The target is 2-C-methyl-D-erythritol 2,4-cyclodiphosphate synthase.

Target sequence: MRIGFGEDAHRLEPGRALWLGGVEIPSERGAVAHSDGDVVLHALCDALLSACALGDIGALFPDTDPRWKGLESRVILEAALARVAGMGYRVSQVSGVVTLDKPKLGPHRAAIQARLAGLLSLPPDRVGLTFKTSEGLAPDHVQARCVALLEAP

Starting minibinder: QTEEERRLADKIERRFRKIAKRKGFSEKATRYALAYMWLVMLGEGIPIRLLYELVLNGSRNKKLSPELRKAIYAIAKLLKKEVKKYEARHGQ

Predicted complex (target, then binder):
């Protein structure tokens, strides 16, 4: 059994899309990122790699390398899952926290959980999400933190 | 990643980019397939057979677009050639 933790954060700007866990959220603002800016999928990828002591996404795909501009987080996630499986592990459970002041994410919980569960080949009740605000401390940011539990078959 | 693993990946990338041009893979699919290979290669001392098998499995992953799967498969074929060379040199 292995456990991993990962996090990611981005600034928000008007006119950009907001993607969380593979779901586009209606929003006036979205993430400023080299990639698609999906902090949930990035945090999840880092949690998977951390659980296997393989490093992190940022070290492999630096923001300063134009080769990775616009790289879709779902593709990175599929490759991370393949690497974890190659070590003889599978994802058993995921728990995550998203910190975002606006918009409210409660109405989107079920959709995000279902999308993540589909990406991970898990039942939705194995993907837990908590939504928090920054209490006004970081109104122009979005952050995600994820814990992944891996089990050997 | 070991120096040998980095040299292998660089060789595969150079050859794959020529194939991608010839086959008309989009720039997106080319970058994604390479990112897939690099991420799958994470860690040190990954056996070349395991790297080939993980990349080949990716080319069959229906959660990925058909174009991306074709691009990953082209990388898998290049890796297969390198597996054969390695095993011939090391009695495998």
């Amino acid at each position: 059994m292995r456990i991993g933790f990962g996090e990611d954060a981005h600034r928000l700007e008007p006119g950009r899309a907001l993607w969380l866990g593979g779901v586009e959220i209606p929003s006036e603002r979205g993430a400023v990122a080299h990639s698609d800016g999906d902090v949930v999928l990035h945090a999840l990828c880092d949690a998977l790699l951390s659980a296997c002591a393989l490093g992190d996404i940022g070290a492999l795909f630096p923001d300063t390398d134009p080769r990775w501009k616009g790289l879709e987080s779902r593709v990175i996630l599929e490759a991370a899952l393949a690497r974890v499986a190659g070590m003889g592990y599978r994802v058993s459970q995921v728990s995550g926290v998203v910190t975002l002041d606006k918009p409210k994410l409660g109405p989107h919980r079920a959709a995000i959980q279902a999308r993540l569960a589909g990406l991970l080949s898990l039942p939705p009740d194995r993907v837990g999400l908590t939504f928090k605000t920054s209490e006004g401390l970081a109104p122009d940011h979005v952050q995600a933190r994820c814990v992944a539990l891996l089990e050997a078959p | 990643q070991t120096e040998e693993e980095r040299r292998l990946a660089d060789k595969i990338e150079r050859r794959f980019r020529k194939i991608a041009k010839r086959k008309g893979f989009s720039e997106k699919a080319t970058r994604y397939a390479l990112a897939y290979m690099w991420l799958v290669m994470l860690g040190e001392g990954i056996p070349i057979r395991l790297l080939y098998e993980l990349v080949l499995n990716g080319s069959r992953n229906k959660k990925l677009s058909p174009e991306l799967r074709k691009a990953i498969y082209a990388i898998a074929k290049l890796l297969k050639k390198e597996v054969k060379k390695y095993e011939a040199r090391h009695g495998q």

All structures and outcomes here are computer predictions, with nothing measured in a lab.

## Step 1: A35→K

Q: Binder A35, in helix 2, sits against target F61, W68 and L71. What does lysine do here?

A: It scores far below the starting design and is dropped. No reliable bound arrangement emerges, probably because a long, charged side chain fits poorly among these hydrophobic residues.

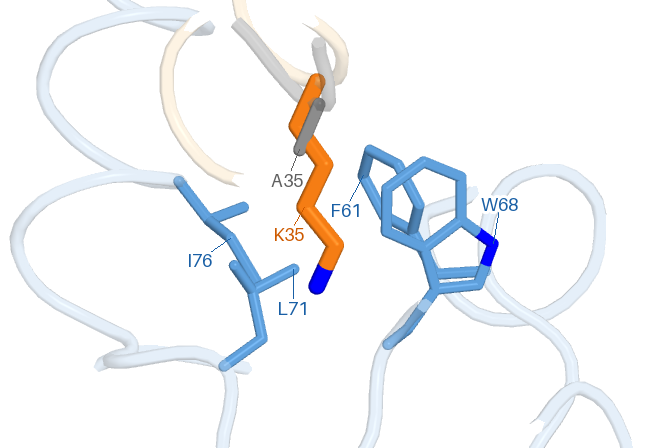
A35→K overlaid on the starting pose near target F61, W68, L71 and I76, with the old side chain gray, the new one orange and target residues blue. Throughout, dashed lines are the polar contacts of just the one model drawn; the text goes by what most predictions agree on, which may be fewer bonds.

## Step 2: Q1→M

Q: Q1, at the binder's N-terminus, has no lasting target contact. Does methionine change anything?

A: The variant outperforms the start in silico and becomes the best design so far. M1 makes no lasting contact either, so the contacts leave the gain unexplained.

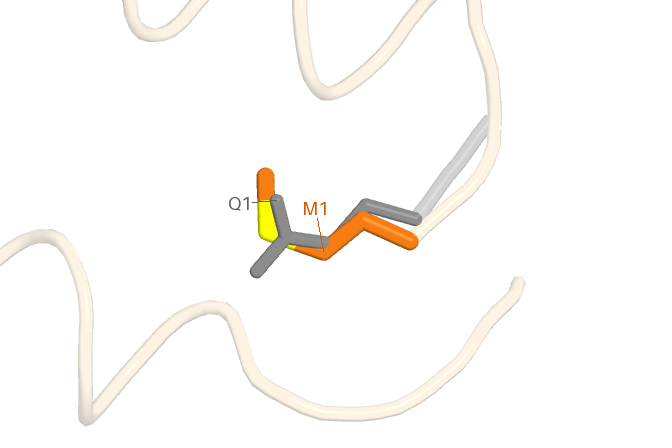
Q1→M, with no target residue close enough to show.

## Step 3: L39→W

Q: Binder L39, in helix 2, nestles among target L60, F61, I76, A79 and A80. How does tryptophan fare?

A: It falls far below the best design so far and is rejected. The binder can no longer be placed with confidence, suggesting that the rings overfill this hydrophobic pocket.

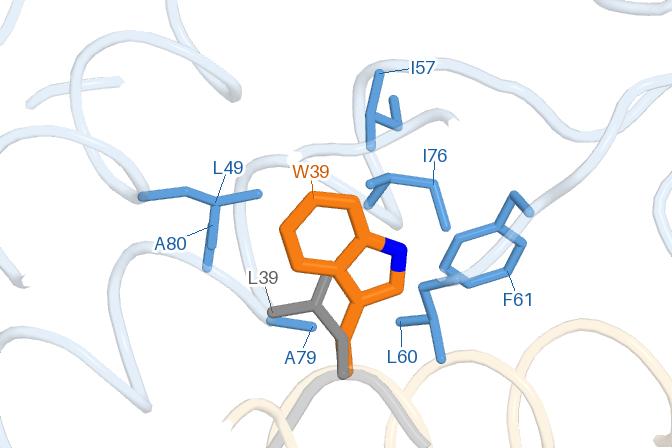
L39→W among target L60, F61, I76, A79 and A80.

## Step 4: L50→Q

Q: Binder L50, in helix 3, only grazes target G86. What follows from glutamine?

A: The two designs score about level, so L50 stays. Q50 hydrogen-bonds to the backbone of G86, while binder R31 gains contact with target W68 and binder L39 loses target I76. A bond at the rim may add little because water competes for it.

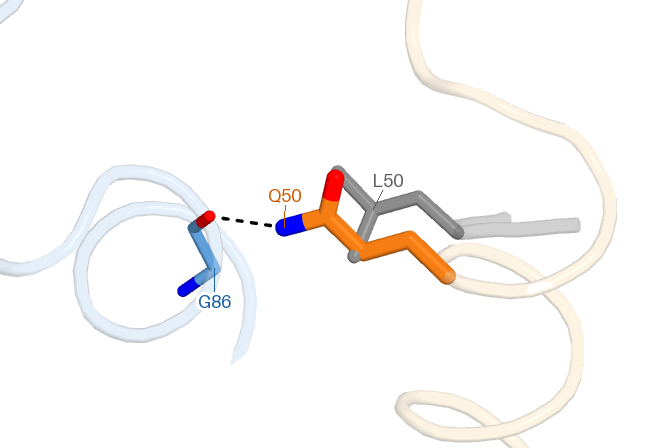
L50→Q beside target G86.

## Step 5: L34→H

Q: In helix 2, binder L34 leans on target W68. How does histidine compare?

A: Histidine underperforms in silico, and leucine is retained. H34 still touches W68, so lost contact is not the explanation; its polar ring may be costlier to bury.

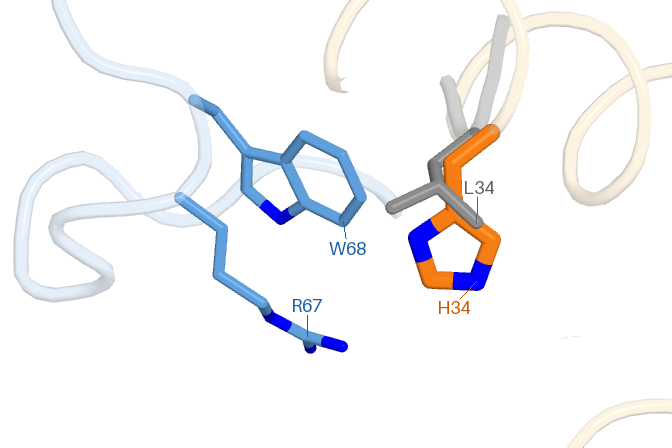
L34→H near target R67 and W68.

## Step 6: K63→I

Q: Binder loop residue K63 lies against target E78 and hydrogen-bonds to S121 and the L119 backbone, while its own backbone bonds to target R74. What happens with isoleucine?

A: The variant scores far below the best design so far and is discarded. Its placement on the target is uncertain. Isoleucine's side chain cannot form hydrogen bonds, which plausibly leaves the loop unanchored.

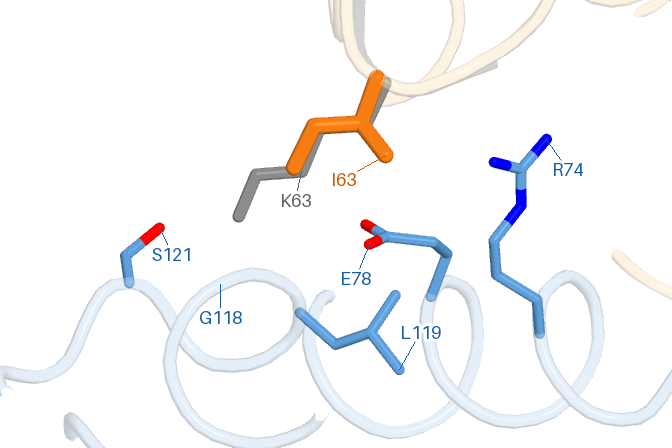
K63→I near target R74, E78, L119 and S121.

## Step 7: L39→V

Q: Binder L39 occupies the pocket around target L60, F61, A79 and A80. What does valine do?

A: It outperforms leucine in silico by a wide margin and is carried forward. V39 keeps those contacts without reaching target I76. Binder G43 gains a backbone-to-backbone hydrogen bond with target L54, and binder I46 and L54 now meet target R83. The smaller side chain probably lets the binder settle closer.

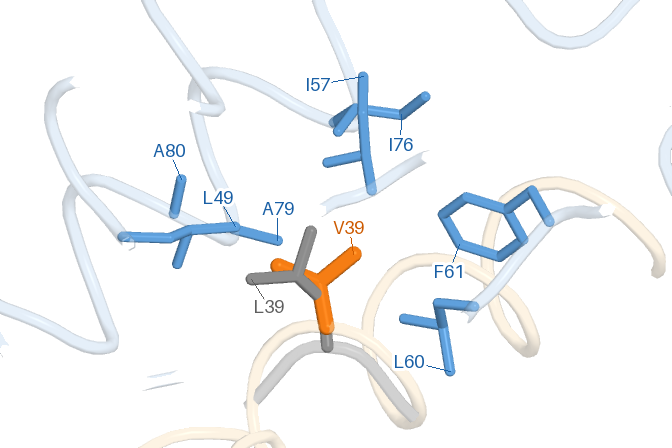
L39→V among target L60, F61, I76, A79 and A80.

## Step 8: K63→Q

Q: Besides contacting target R74 and E78, binder K63 now hydrogen-bonds to target S121 and the backbones of G118 and L119. How does glutamine fare?

A: It scores below lysine, which stays. Q63 keeps the R74 and E78 contacts but loses the others, suggesting that they need lysine's reach and charged tip.

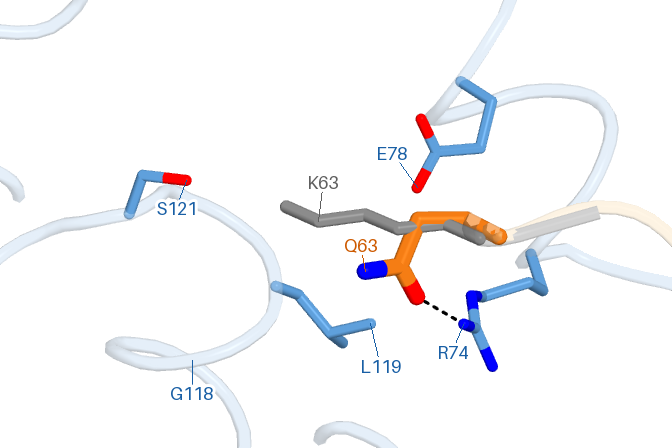
K63→Q near target R74, E78, G118, L119 and S121.

## Step 9: Y32→N

Q: Binder Y32, in helix 2, covers target L71, E72 and V75 and hydrogen-bonds to the G70 and E72 backbones. What comes of asparagine?

A: This variant scores far above the best design so far and replaces it. N32 retains the E72 backbone bond and touches E72 and V75, while binder K28 now rests against E72. A compact polar residue may fit this target loop more comfortably than a large ring.

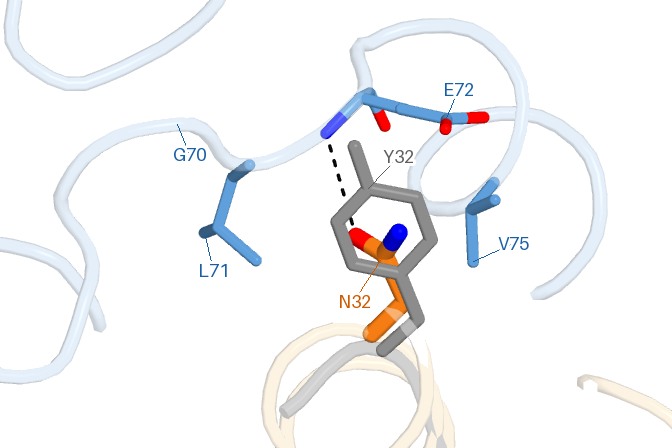
Y32→N beside target G70, L71, E72 and V75.

## Step 10: R31→N

Q: Binder R31, in helix 2, runs along target R67, W68 and K69, hydrogen-bonding to the K69 backbone. Does asparagine make a difference?

A: The result is roughly a tie, and R31 remains. N31 touches target R67 and bonds to its backbone. Binder E13 gains packing against R67, and binder N32 against target L71, but binder R17 brings a like charge near R67. These changes may cancel out.

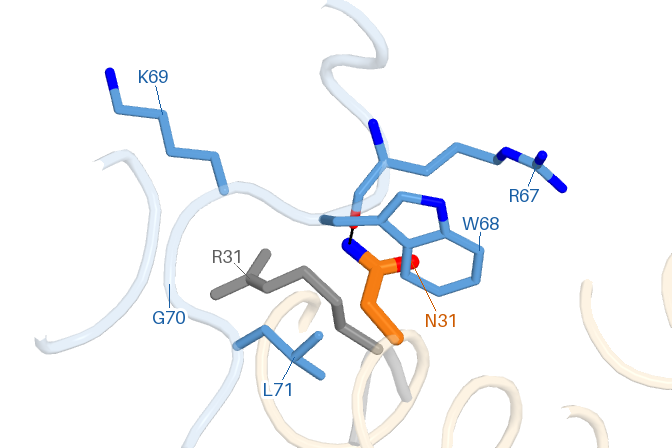
R31→N beside target R67, W68 and K69.

## Step 11: L42→W

Q: Binder loop residue L42 meets target L49, L54 and L60, and its backbone bonds to target R83. What does tryptophan do here?

A: It scores about the same and is not adopted. W42 keeps the R83 bond, touches target G55, A59 and L60, and hydrogen-bonds to the G55 and D56 backbones. These gains may offset the lost leucine contacts and the loss of binder G43's bond to target L54.

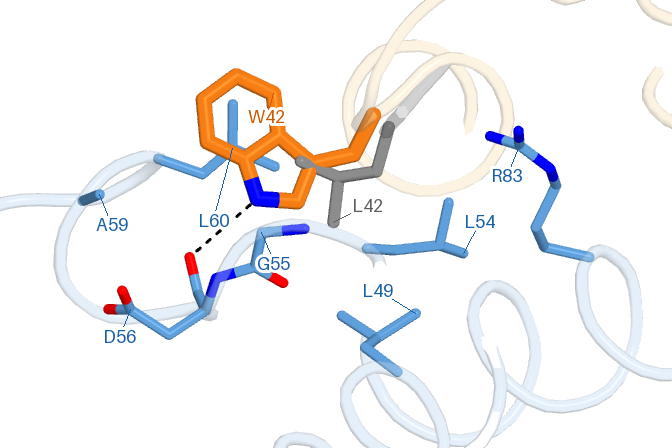
L42→W among target L49, L54, G55, D56 and L60.

## Step 12: G43→W

Q: In the same binder loop, G43 shares a backbone hydrogen bond with target L54. How does tryptophan compare?

A: It underperforms heavily in silico, so glycine stays. W43 touches L54 without the bond, and binder R31 loses its packing against target K69. Step 11 lost the same bond at no clear cost, so crowding or backbone strain is the likelier cause.

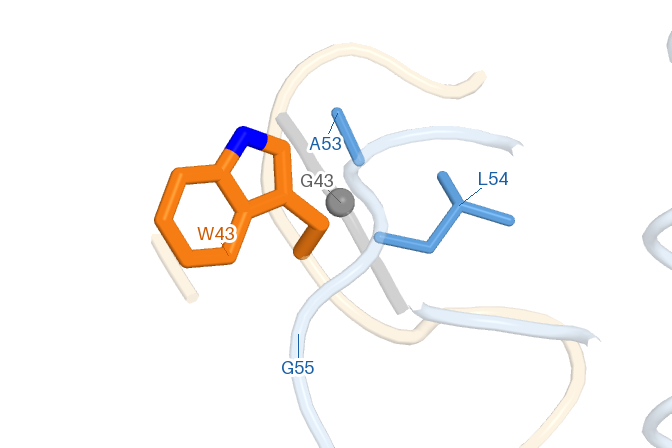
G43→W beside target A53, L54 and G55.

## Step 13: K28→S

Q: Binder K28, in helix 2, lies against target E72 in a salt bridge. What happens with serine?

A: Neither design clearly outperforms the other in silico, and K28 is kept. S28 only brushes E72, suggesting that the salt bridge contributes little.

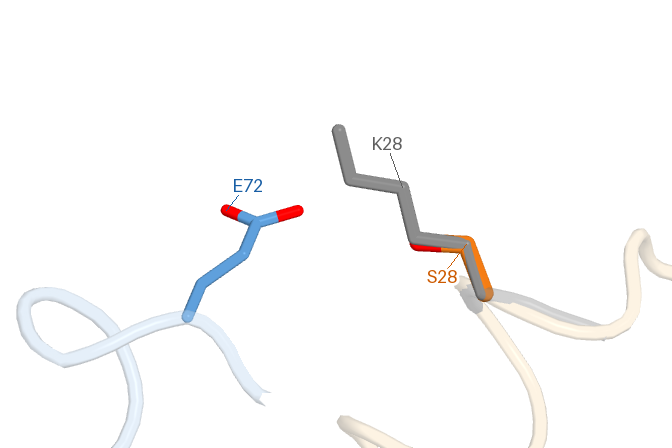
K28→S beside target E72.

## Step 14: V39→W

Q: Binder V39 contacts target L60, F61, A79 and A80. How does tryptophan fare in this background?

A: It scores far below valine and is set aside. W39 leaves L60 and reaches target C45, L49, I57 and I76. Although binder K63 gains a bond to target G118, binder R31, V40 and G43 lose interactions with target W68, A79 and L54, respectively. The bulk probably props the surfaces apart.

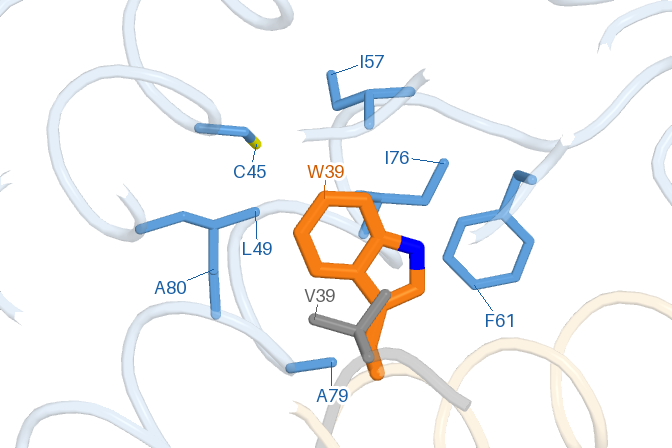
V39→W among target C45, L49, I57, F61 and I76.

## Step 15: G43→I

Q: Binder G43 bonds to the backbone of target L54. What does isoleucine bring?

A: The variant lands far below the best design so far and is dropped. I43 trades the bond for packing against L54, while binder K63 gains a bond to target G118. As with tryptophan, the loop seems to need glycine's small size or flexibility.

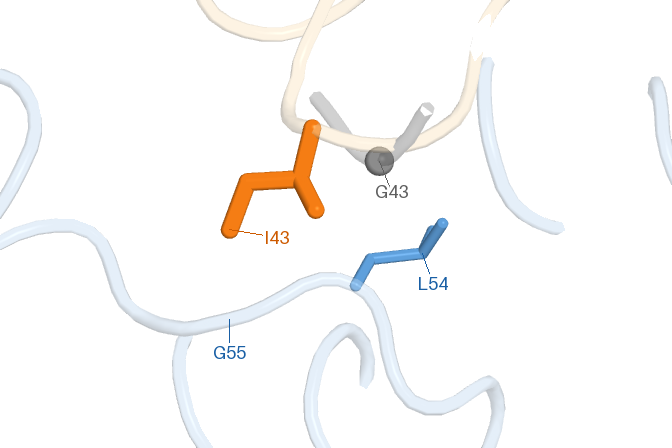
G43→I beside target L54 and G55.

## Step 16: I46→F

Q: Binder loop residue I46 rests on target R83. Does phenylalanine change the outcome?

A: It scores on a par with isoleucine, which stays. F46 also rests on R83, though binder G43 loses its bond to target L54. Either hydrophobic side chain appears adequate here.

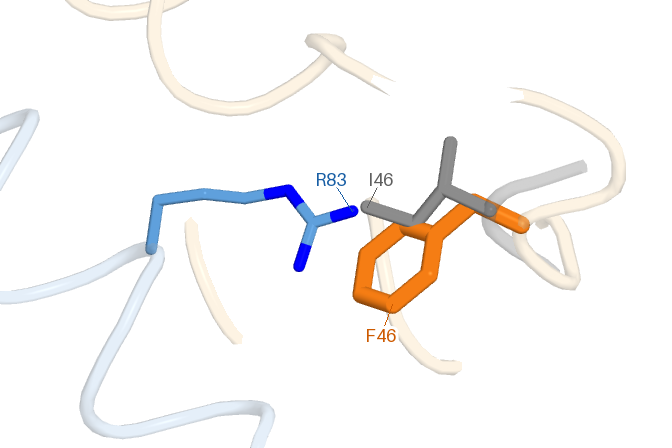
I46→F beside target R83.

## What the predictions favor

The best design overall carries the substitutions Q1→M/Y32→N/L39→V and scores far above the start.

Final sequence: MTEEERRLADKIERRFRKIAKRKGFSEKATRNALAYMWVVMLGEGIPIRLLYELVLNGSRNKKLSPELRKAIYAIAKLLKKEVKKYEARHGQ

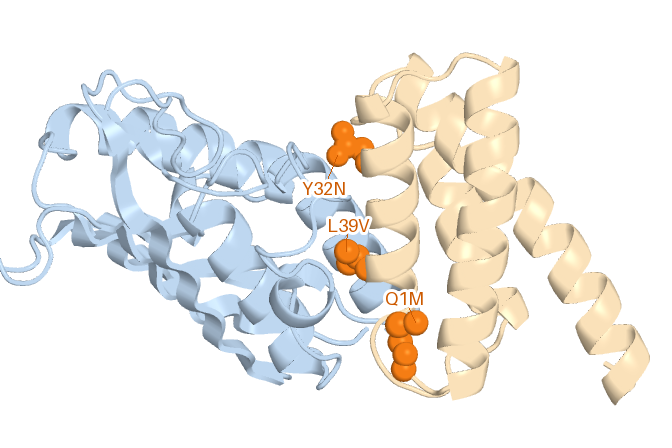
The final complex, with the target pale blue, the binder pale orange and the side chains from Q1→M/Y32→N/L39→V as orange spheres.

The predictions favor a binder whose helix 2 presents compact hydrophobic side chains to the target surface around L60, F61, W68 and A79. On the binder, that means alanine at 35 and valine at 39, flanked by leucine at 34, with asparagine at 32 bonding to the target backbone. In the binder's loops, they favor glycine at 43 beside target L54, and lysine at 63 reaching target L119 and S121. Binder positions 28, 31, 42, 46 and 50 each tolerate the one alternative tried, and the benefit of M1 is unexplained.

The substitutions to avoid, by these predictions, put a long charged residue at 35, a polar ring at 34, a large aromatic at 39, bulk at 43 or a shorter, uncharged side chain at 63.